The target is a DUF3240 family protein from Noviherbaspirillum, possibly a single domain of it: MTAPCDCLLTLVVPASIEDALLEHLAAHPEWADSLMVSHQDGMGKGAHLVTAMEKVRGRARMALVTMPMQAQQVDVLLASVRHQFPTPALSWWTVPLTAYGRSG

The starting antibody Fv, numbered sequentially along each chain, is: VH: QVQLQQSGAELVKPGASVKLSCKASGYTITYDFMYWVKQRPGQGLEWIGEINPATGNTNFNEKFKSKATLTVDKSSSTAYMQLSSLTSEDSAVYYCTRSFIFDYWGQGTLVTVSA VL: DIQMTQSPASLSVSVGETVTITCRASENIGNLLAWYQQKQGKSPQLLVYAASSLKDGVPSRFSGSGSGTQYSLKINSLQSEDFGSYYCQHLDNLPFTFGGGTKLEIK

Backbone model:
């Protein structure tokens, strides 16, 4: 049963795990079958600085993975991701959608 | 289509070891955790442990930590569980199942430990 | 370890009746609760995950509910193919333990 997407989930992860995260999510199209990736430098508490260059600069390269989905699926997706990738550098947020559509 | 094909039934003697296989097809084995579950005849399900095929990292139910060893051969897309120092308490059907929600299960492998 | 207490252990019911199976966790599991059906001689099959989400292909007569420590699986208008054993499982903290099971017999 497919209900309309009613939220937008963004996951923020270290760039080093981006490809593996996308592979994991691709195995679960029932949660989200469409996603977008962007890249940013992260600062502060959510950025887990690892390399010597990151520690010197105070910034870390992050991947933002954004997907429309059903709000009721967010918790299981997050639990799955946290289990698969036990990183302290995962953060996330949701934004409610008043409407969602696709041509096609 | 996702399938987990397990190896055939085993009849083994006490004190021996056995290695069970679980071949994954229809998805890439490194995308999700693989899990193993025990079911003794007429009994419920027991979670044995898990392996992340991408890293080789494992976690076990403490009850099975000294009994079971989990491995994966990525090139053959096959997960393995070795059971050591077998006793009659190890006679059971053993299942592999994939992903955090256990959405696909193998058909099970019967292990019978008999003197 | 989180203990899962499942009740009843067995039921005998008629086709067309409504059945409720319950599962209590020893601590809050955050809706990370799955239900499985196992028919005689077969492997378990996922019915419900995340407490209330039906796996694709599961008939709509099945529904899951609950939160915190109390969860239920409901089967409306029971069919003859629904007999077998049912198990809950939490997926919160390791180890991911199962309930003791409910054997559903149809008369």
């Amino acid at each position: 049963m497919t209900a309309p997407c009613d939220c937008l989930l963004t996951l923020v992860v270290p760039a080093s795990i981006e490809d593996a995260l996308l592979e994991h999510l691709a195995a679960h199209p029932e949660w989200a079958d469409s996603l977008m990736v962007s890249h940013q430098d992260g600062m502060g508490k959510g950025a887990h600085l690892v390399t010597a260059m990151e520690k010197v600069r105070g910034r870390a390269r992050m991947a933002l993975v954004t997907m429309p989905m059903q709000a009721q699926q967010v918790d299981v997706l997050l639990a799955s991701v946290r289990h698969q990738f036990p990183t302290p550098a995962l953060s996330w947020w949701t934004v409610p959608l008043t409407a969602y559509g696709r041509s096609g | 289509q996702v399938q987990l094909q397990q190896s055939g039934a085993e009849l083994v003697k006490p004190g021996a070891s056995v290695k069970l296989s679980c071949k994954a097809s229809g998805y890439t084995i490194t995308y999700d955790f693989m899990y193993w579950v025990k079911q003794r005849p007429g009994q419920g399900l027991e979670w044995i442990g898990e392996i992340n095929p991408a890293t080789g990292n494992t976690n076990f139910n403490e009850k099975f930590k000294s009994k079971a060893t989990l491995t994966v051969d990525k090139s053959s897309s096959t997960a393995y569980m070795q059971l050591s120092s077998l006793t009659s308490e190890d006679s059971a059907v053993y299942y592999c199942t994939r992903s955090f929600i256990f959405d696909y299960w193998g058909q099970g492998t019967l292990v019978t430990v008999s003197a | 370890d989180i203990q899962m207490t499942q009740s009843p252990a067995s039921l005998s019911v008629s086709v067309g009746e409504t059945v409720t199976i319950t599962c209590r966790a020893s601590e809050n599991i955050g809706n990370l609760l799955a239900w499985y059906q196992q028919k005689q001689g077969k492997s378990p099959q996922l019915l419900v995950y995340a407490a209330s989400s039906l796996k694709d292909g599961v008939p709509s007569r099945f529904s899951g509910s609950g939160s915190g420590t109390q969860y239920s699986l409901k089967i409306n208008s029971l069919q003859s193919e629904d007999f077998g054993s049912y198990y809950c499982q939490h997926l919160d903290n390791l180890p991911f333990t199962f309930g003791g099971g409910t054997k559903l017999e149809i008369k």

Every structure and binding outcome here comes from computer prediction, and none has been measured.

Problem: Heavy-chain Y31 rests against target E23 and A27 and hydrogen-bonds to H24 through its backbone, while light-chain F96 lies against target H83. What happens with heavy-chain Y31→N and light-chain F96→Y?

Solution: The mutant scores about level with the starting design, which stays the baseline. Heavy-chain N31 keeps the backbone bond and the E23 contact but loses A27, and light-chain Y96 only grazes H83. New light-chain hydrogen bonds to target Q72 may offset those losses.

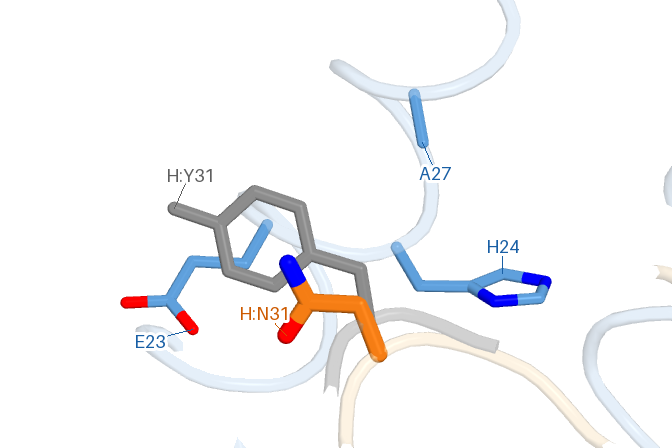
Heavy-chain Y31→N beside target E23, H24 and A27, with the old side chain in gray, the new one in orange and target residues in blue. Dashes in these pictures mark polar contacts in a single prediction; the text counts only contacts that most of the models share.

Problem: Heavy-chain S99 brushes target H28, and light-chain L32 sits against target V76 and A79. How do heavy-chain S99→A and light-chain L32→P fare together?

Solution: The pair is predicted to bind far worse, and no reliable complex emerges. Proline may both remove a useful hydrophobic contact and distort CDR-L1, though the two substitutions cannot be separated.

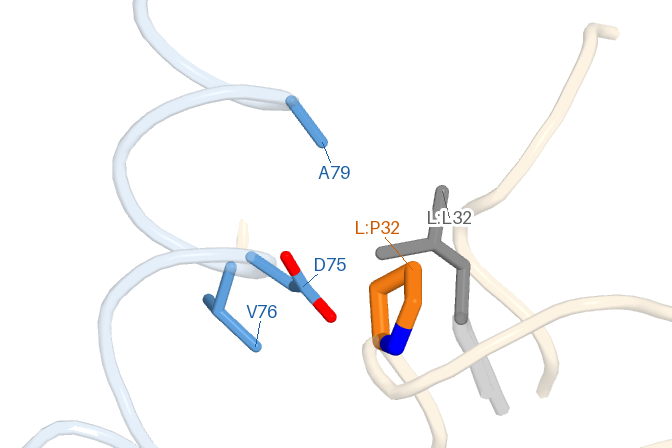
Light-chain L32→P near target D75, V76 and A79.

Problem: Heavy-chain N52 makes slight contact with target Q84. Light-chain Y49, a framework residue, hydrogen-bonds to target Q73 and leans on Q73 and V76. What follows from heavy-chain N52→Y and light-chain Y49→H?

Solution: This mutant scores below the baseline, with its placement too uncertain to read contacts from. Histidine may lack the reach of the tyrosine it replaces, or the new heavy-chain ring may crowd Q84.

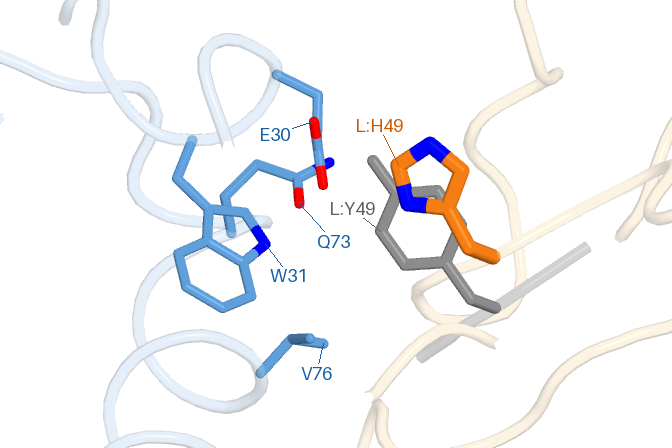
Light-chain Y49→H with target E30, W31, Q73 and V76.

Problem: Heavy-chain D32 hydrogen-bonds to target H24 and H28, and heavy-chain Y35 grazes target H83. What do heavy-chain D32→E and Y35→E do?

Solution: Predicted binding is about unchanged, so the baseline stands. Heavy-chain E32 holds H28 but loses the H24 bond, heavy-chain E35 has no lasting target contact, and the light chain gains bonds to target Q72. The aspartate's exact geometry appears dispensable.

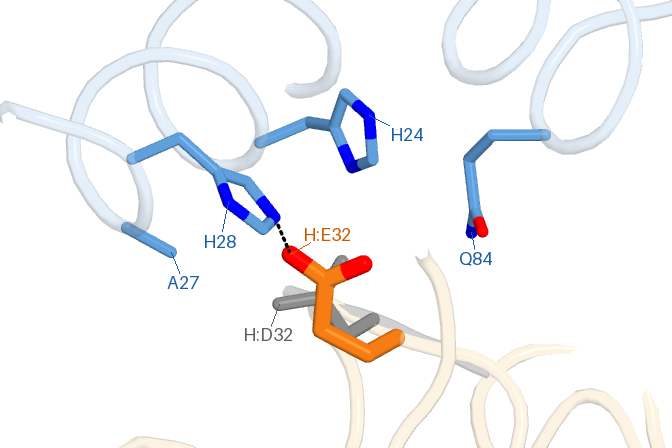
Heavy-chain D32→E among target H24, A27, H28 and Q84.

Problem: The ring of heavy-chain F33 covers target H83 and Q84, and light-chain F96 also meets H83. What is the effect of heavy-chain F33→T with light-chain F96→T?

Solution: The change is expected to enhance affinity, and both threonines enter the baseline. Heavy-chain T33 hydrogen-bonds to Q84, while light-chain T96 loses touch with the target. Heavy-chain Y35, N52 and S99 gain hydrogen bonds to target H83, the Q84 backbone and H28 respectively, although heavy-chain D32 gives up its bond to H24. Smaller side chains plausibly let polar groups approach this polar end of the target helix.

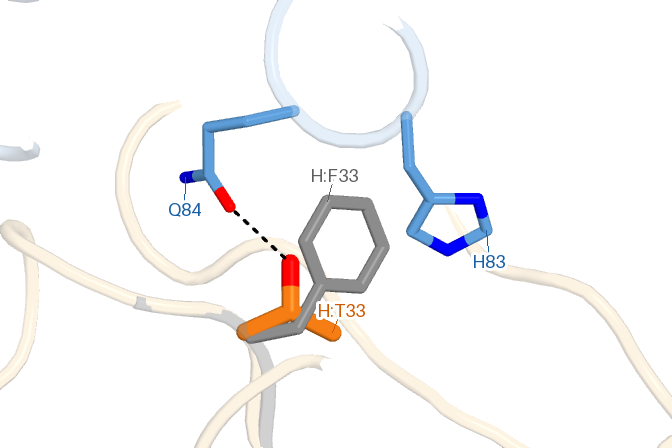
Heavy-chain F33→T next to target H83 and Q84.

Problem: Heavy-chain T33 now bonds to target Q84, and light-chain L32 still contacts target V76 and A79. How does a mutant with heavy-chain T33→W and light-chain L32→A compare?

Solution: It scores far below the baseline. Heavy-chain W33 lies against H83 and Q84 and still bonds to Q84, but heavy-chain N52 and S99 lose their new hydrogen bonds, and heavy-chain E50 no longer presses against H83. Light-chain A32 falls short of the target. The likely costs are crowding by tryptophan and a hydrophobic patch left uncovered by alanine, in unknown proportions.

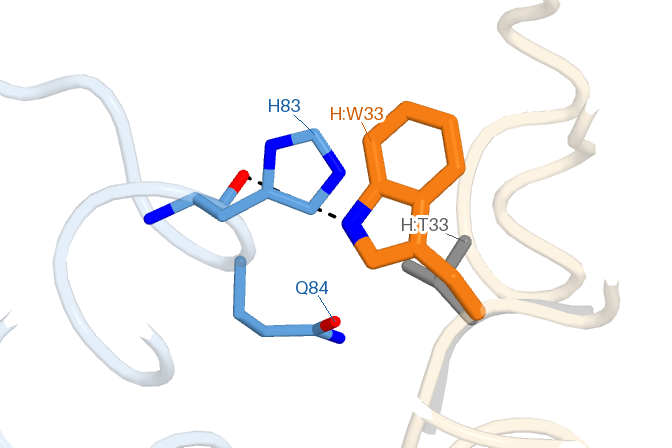
Heavy-chain T33→W next to target H83 and Q84.

Problem: Neither light-chain L33 nor light-chain T96 makes sustained contact with the target. What comes of light-chain L33→F and T96→W?

Solution: The mutant is predicted to bind better and becomes the baseline. Light-chain W96 stacks against target H83, while light-chain F33 stays off the target. Light-chain N31 gains a bond to the target Q72 backbone and light-chain L32 reaches target D75, though heavy-chain Y35 and S99 lose their hydrogen bonds. The broad indole may suit the histidine ring, and the phenylalanine could help indirectly by adjusting CDR-L1.

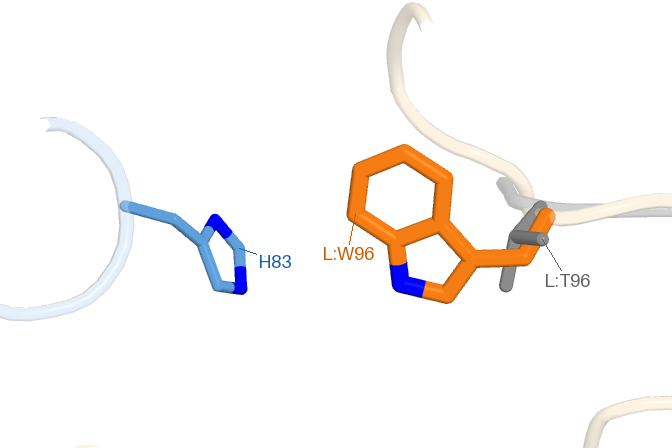
Light-chain T96→W beside target H83.

Problem: With heavy-chain T33 bonded to target Q84 and light-chain W96 against target H83, what if heavy-chain T33→F and light-chain W96→F restore the original residues?

Solution: The reversal is expected to reduce affinity. Heavy-chain F33 covers H83 and Q84 again without the hydrogen bond, and light-chain F96 only skims H83. Since light-chain F33 is present in both designs, the comparison supports threonine and tryptophan as a pair, probably because they supply a polar partner for Q84 and fuller contact with H83.

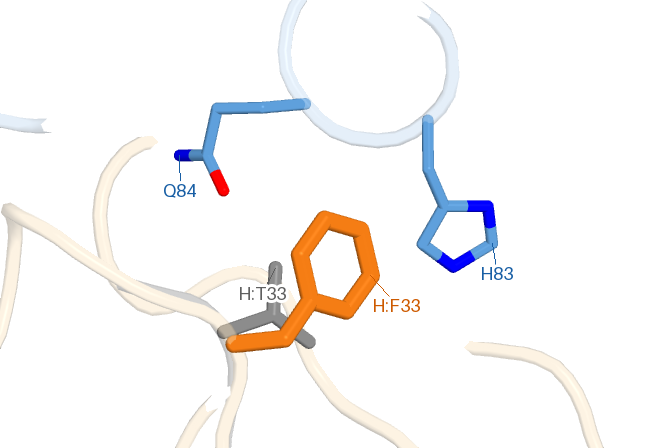
Heavy-chain T33→F next to target H83 and Q84.

Problem: Heavy-chain R98 bonds to the backbone of target A27. Heavy-chain Y35 and S99 lightly touch target H83 and H28 respectively, and light-chain S53 brushes target Q72 and Q73. What results from heavy-chain Y35→V, R98→F and S99→N plus light-chain S53→R?

Solution: Predicted binding is far worse. Heavy-chain N99 meets H28, and light-chain R53 bonds to target Q70 and lies along Q72. However, heavy-chain V35 and F98 make no lasting target contact, and light-chain A50 loses its hold on target Q72 and V76. Replacing the arginine at the base of CDR-H3 may unsettle that loop, but no one substitution can be blamed.

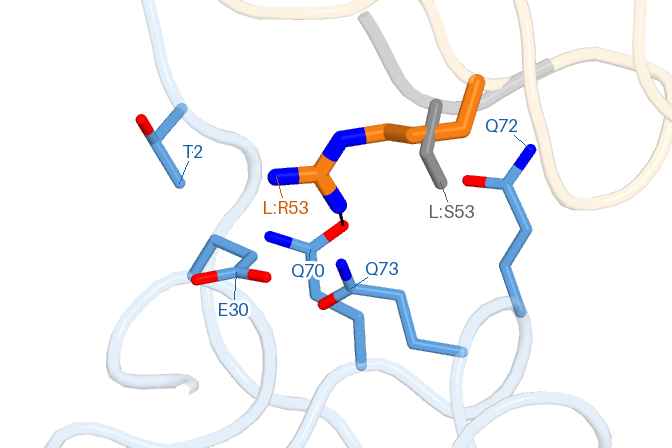
Light-chain S53→R with target T2, E30, Q70, Q72 and Q73.

Problem: Light-chain Y49 contacts target W31 and bonds to Q73, while light-chain A50 touches target V76 and bonds to Q72 through its backbone. Heavy-chain Y35 still grazes target H83, and heavy-chain R98 bonds to target A27. How do light-chain Y49→L and A50→M fare alongside heavy-chain Y35→R and R98→P?

Solution: The mutant falls far below the baseline, and the prediction finds no dependable binding arrangement. Leucine cannot make tyrosine's side-chain hydrogen bond, methionine may overfill a close contact, and proline may distort CDR-H3. Any of these could contribute.

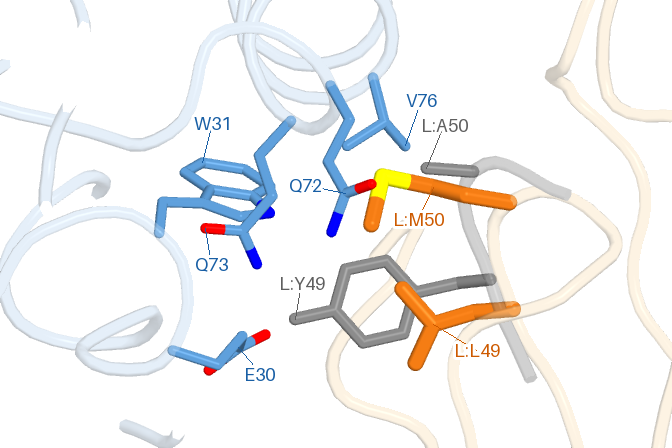
Light-chain A50→M and Y49→L with target E30, W31, Q72, Q73 and V76.

Problem: Heavy-chain D32 rests on target H28 and hydrogen-bonds to it, and light-chain L32 spans target D75, V76 and A79. What do heavy-chain D32→Q and light-chain L32→E bring?

Solution: They are expected to reduce affinity sharply, and the modelled complex is unreliable. Glutamate is the likelier culprit, as it would put a negative charge on a hydrophobic patch beside the acidic D75, but this mutant does not isolate it.

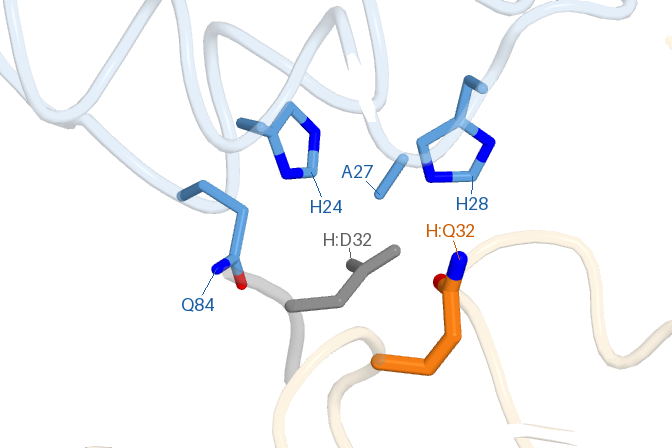
Heavy-chain D32→Q among target H24, A27, H28 and Q84.

Problem: Starting again from heavy-chain D32 bonded to target H28 and heavy-chain Y35 just reaching target H83, what happens with heavy-chain D32→I and Y35→L?

Solution: The mutant scores about the same, and the baseline is kept. Heavy-chain I32 trades the H28 bond for nonpolar contact with target H24 and A27, and heavy-chain L35 sits clear of the target. Heavy-chain T33 and N52 add bonds to target Q84. These gains seem to balance the loss, suggesting that heavy-chain position 32 needs no charge.

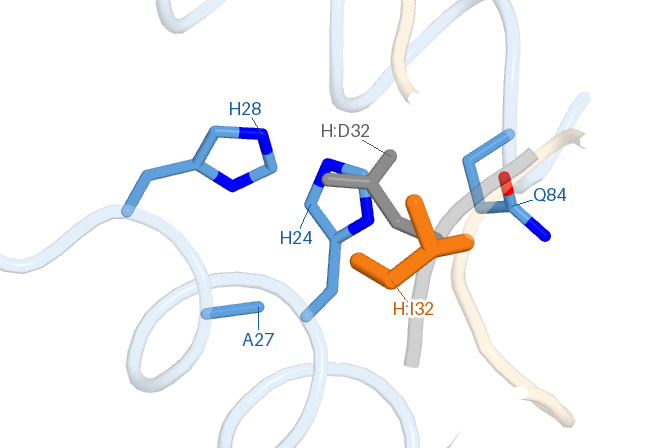
Heavy-chain D32→I among target H24, A27, H28 and Q84.

Problem: Heavy-chain D32 bonds to target H28, which heavy-chain S99 only brushes. Heavy-chain N57 and light-chain D92 have no regular target contacts. What is the effect of heavy-chain D32→Q, N57→V and S99→F with light-chain D92→Y?

Solution: The combination is predicted to bind better, and all four substitutions carry forward. Heavy-chain F99 nestles among target H24, A27, H28, W31 and S80, bridging two helices. Heavy-chain Q32 bonds to H24 and to the backbone of target E23 and H24, while heavy-chain Y31 spreads onto target A20, H24 and F85. Heavy-chain V57 and light-chain Y92 remain off the target.

Heavy-chain D103 also escapes the like charge of target E30. Heavy-chain R98 loses its bond to A27, so that bond appears dispensable. Filling the space between the helices with an aromatic ring is the most plausible source of the gain, although the credit belongs to the set.

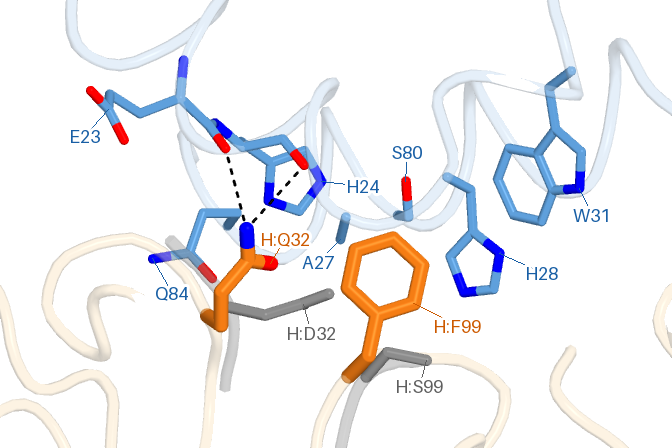
Heavy-chain D32→Q and S99→F with target E23, H24, A27, H28, W31, S80 and Q84.

Problem: Light-chain N31 bonds to the backbone of target Q72, and light-chain L32 covers target D75, V76 and A79. How do light-chain N31→Y and L32→T compare?

Solution: This pair scores below the baseline. Light-chain Y31 leans on Q72 without the bond, and light-chain T32 keeps D75 and V76 but misses A79. Despite some new bonds elsewhere, heavy-chain F99, I101 and D103 lose interactions with target S80, W31 and H28 respectively, hinting that the whole Fv shifts. Every mutant that replaces this leucine has fared worse, always with another substitution present, which fits a need for its size and hydrophobicity.

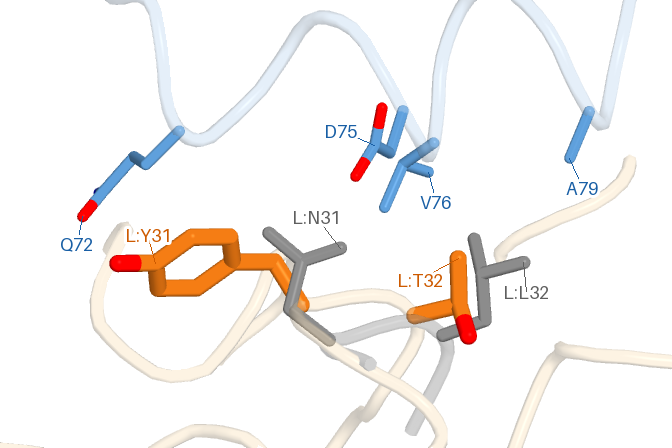
Light-chain L32→T and N31→Y beside target Q72, D75, V76 and A79.

Problem: Heavy-chain Y31 lies across target A20, E23, H24 and F85, and light-chain D56 sits near the similarly charged target E30. What follows from heavy-chain Y31→L and light-chain D56→H?

Solution: The mutant is predicted to bind worse. Light-chain H56 removes the charge conflict but makes no lasting contact. Heavy-chain L31 retains only E23 and its backbone bond to H24, and heavy-chain Q32 gives up its bonds to the target backbone while gaining one to H28. The tyrosine probably matters more here than when asparagine replaced it, because it now covers more of the target.

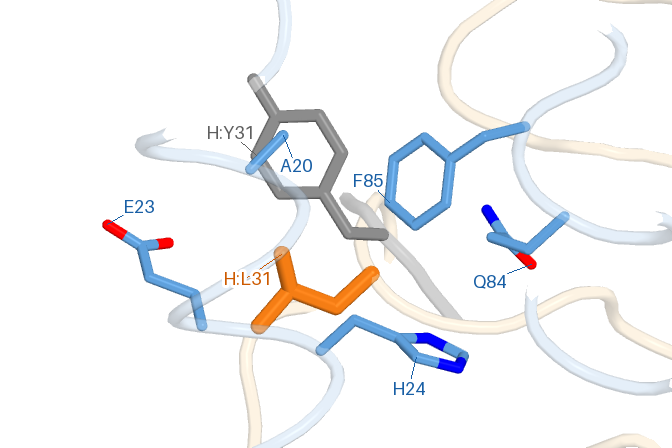
Heavy-chain Y31→L with target A20, E23, H24, Q84 and F85.

The best design carries heavy-chain D32→Q, F33→T, N57→V and S99→F, with light-chain L33→F, D92→Y and F96→W. It scores far above the start, and its interface is predicted with confidence: VH: QVQLQQSGAELVKPGASVKLSCKASGYTITYQTMYWVKQRPGQGLEWIGEINPATGVTNFNEKFKSKATLTVDKSSSTAYMQLSSLTSEDSAVYYCTRFFIFDYWGQGTLVTVSA VL: DIQMTQSPASLSVSVGETVTITCRASENIGNLFAWYQQKQGKSPQLLVYAASSLKDGVPSRFSGSGSGTQYSLKINSLQSEDFGSYYCQHLYNLPWTFGGGTKLEIK

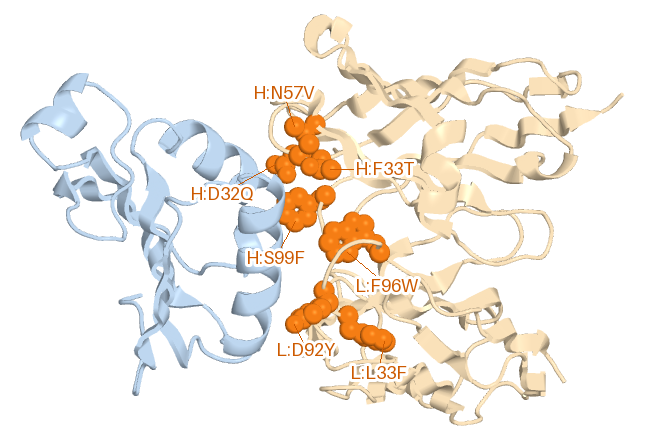
The final complex, with the target in pale blue, the antibody in pale orange and side chains that differ from the start as orange spheres.

The predictions favor a binder that spans both target helices. Between them, around target H24, A27, H28, W31 and S80, they favor an aromatic ring at heavy-chain 99, supported by heavy-chain F100 against target A79, S80 and H83, and heavy-chain I101 against W31. Alongside, tyrosine at heavy-chain 31 covers the surface around target E23 and H24. Glutamine serves well at heavy-chain 32, a position that also tolerates acidic or hydrophobic residues.

At target H83 and Q84, the favored arrangement is a small polar residue at heavy-chain 33, hydrogen bonds from heavy-chain E50 and N52, and tryptophan at light-chain 96. Farther along that helix, it is leucine at light-chain 32 over target V76 and A79, tyrosine at light-chain 49 against target Q73, and hydrogen bonds to target Q72 from light-chain N31, A50 and S52.

The changes to avoid are a bulky ring at heavy-chain 33, a smaller or charged residue at light-chain 32, and replacement of light-chain Y49 or heavy-chain R98. Each was tried only in combination, so these cautions are inferences from the predictions.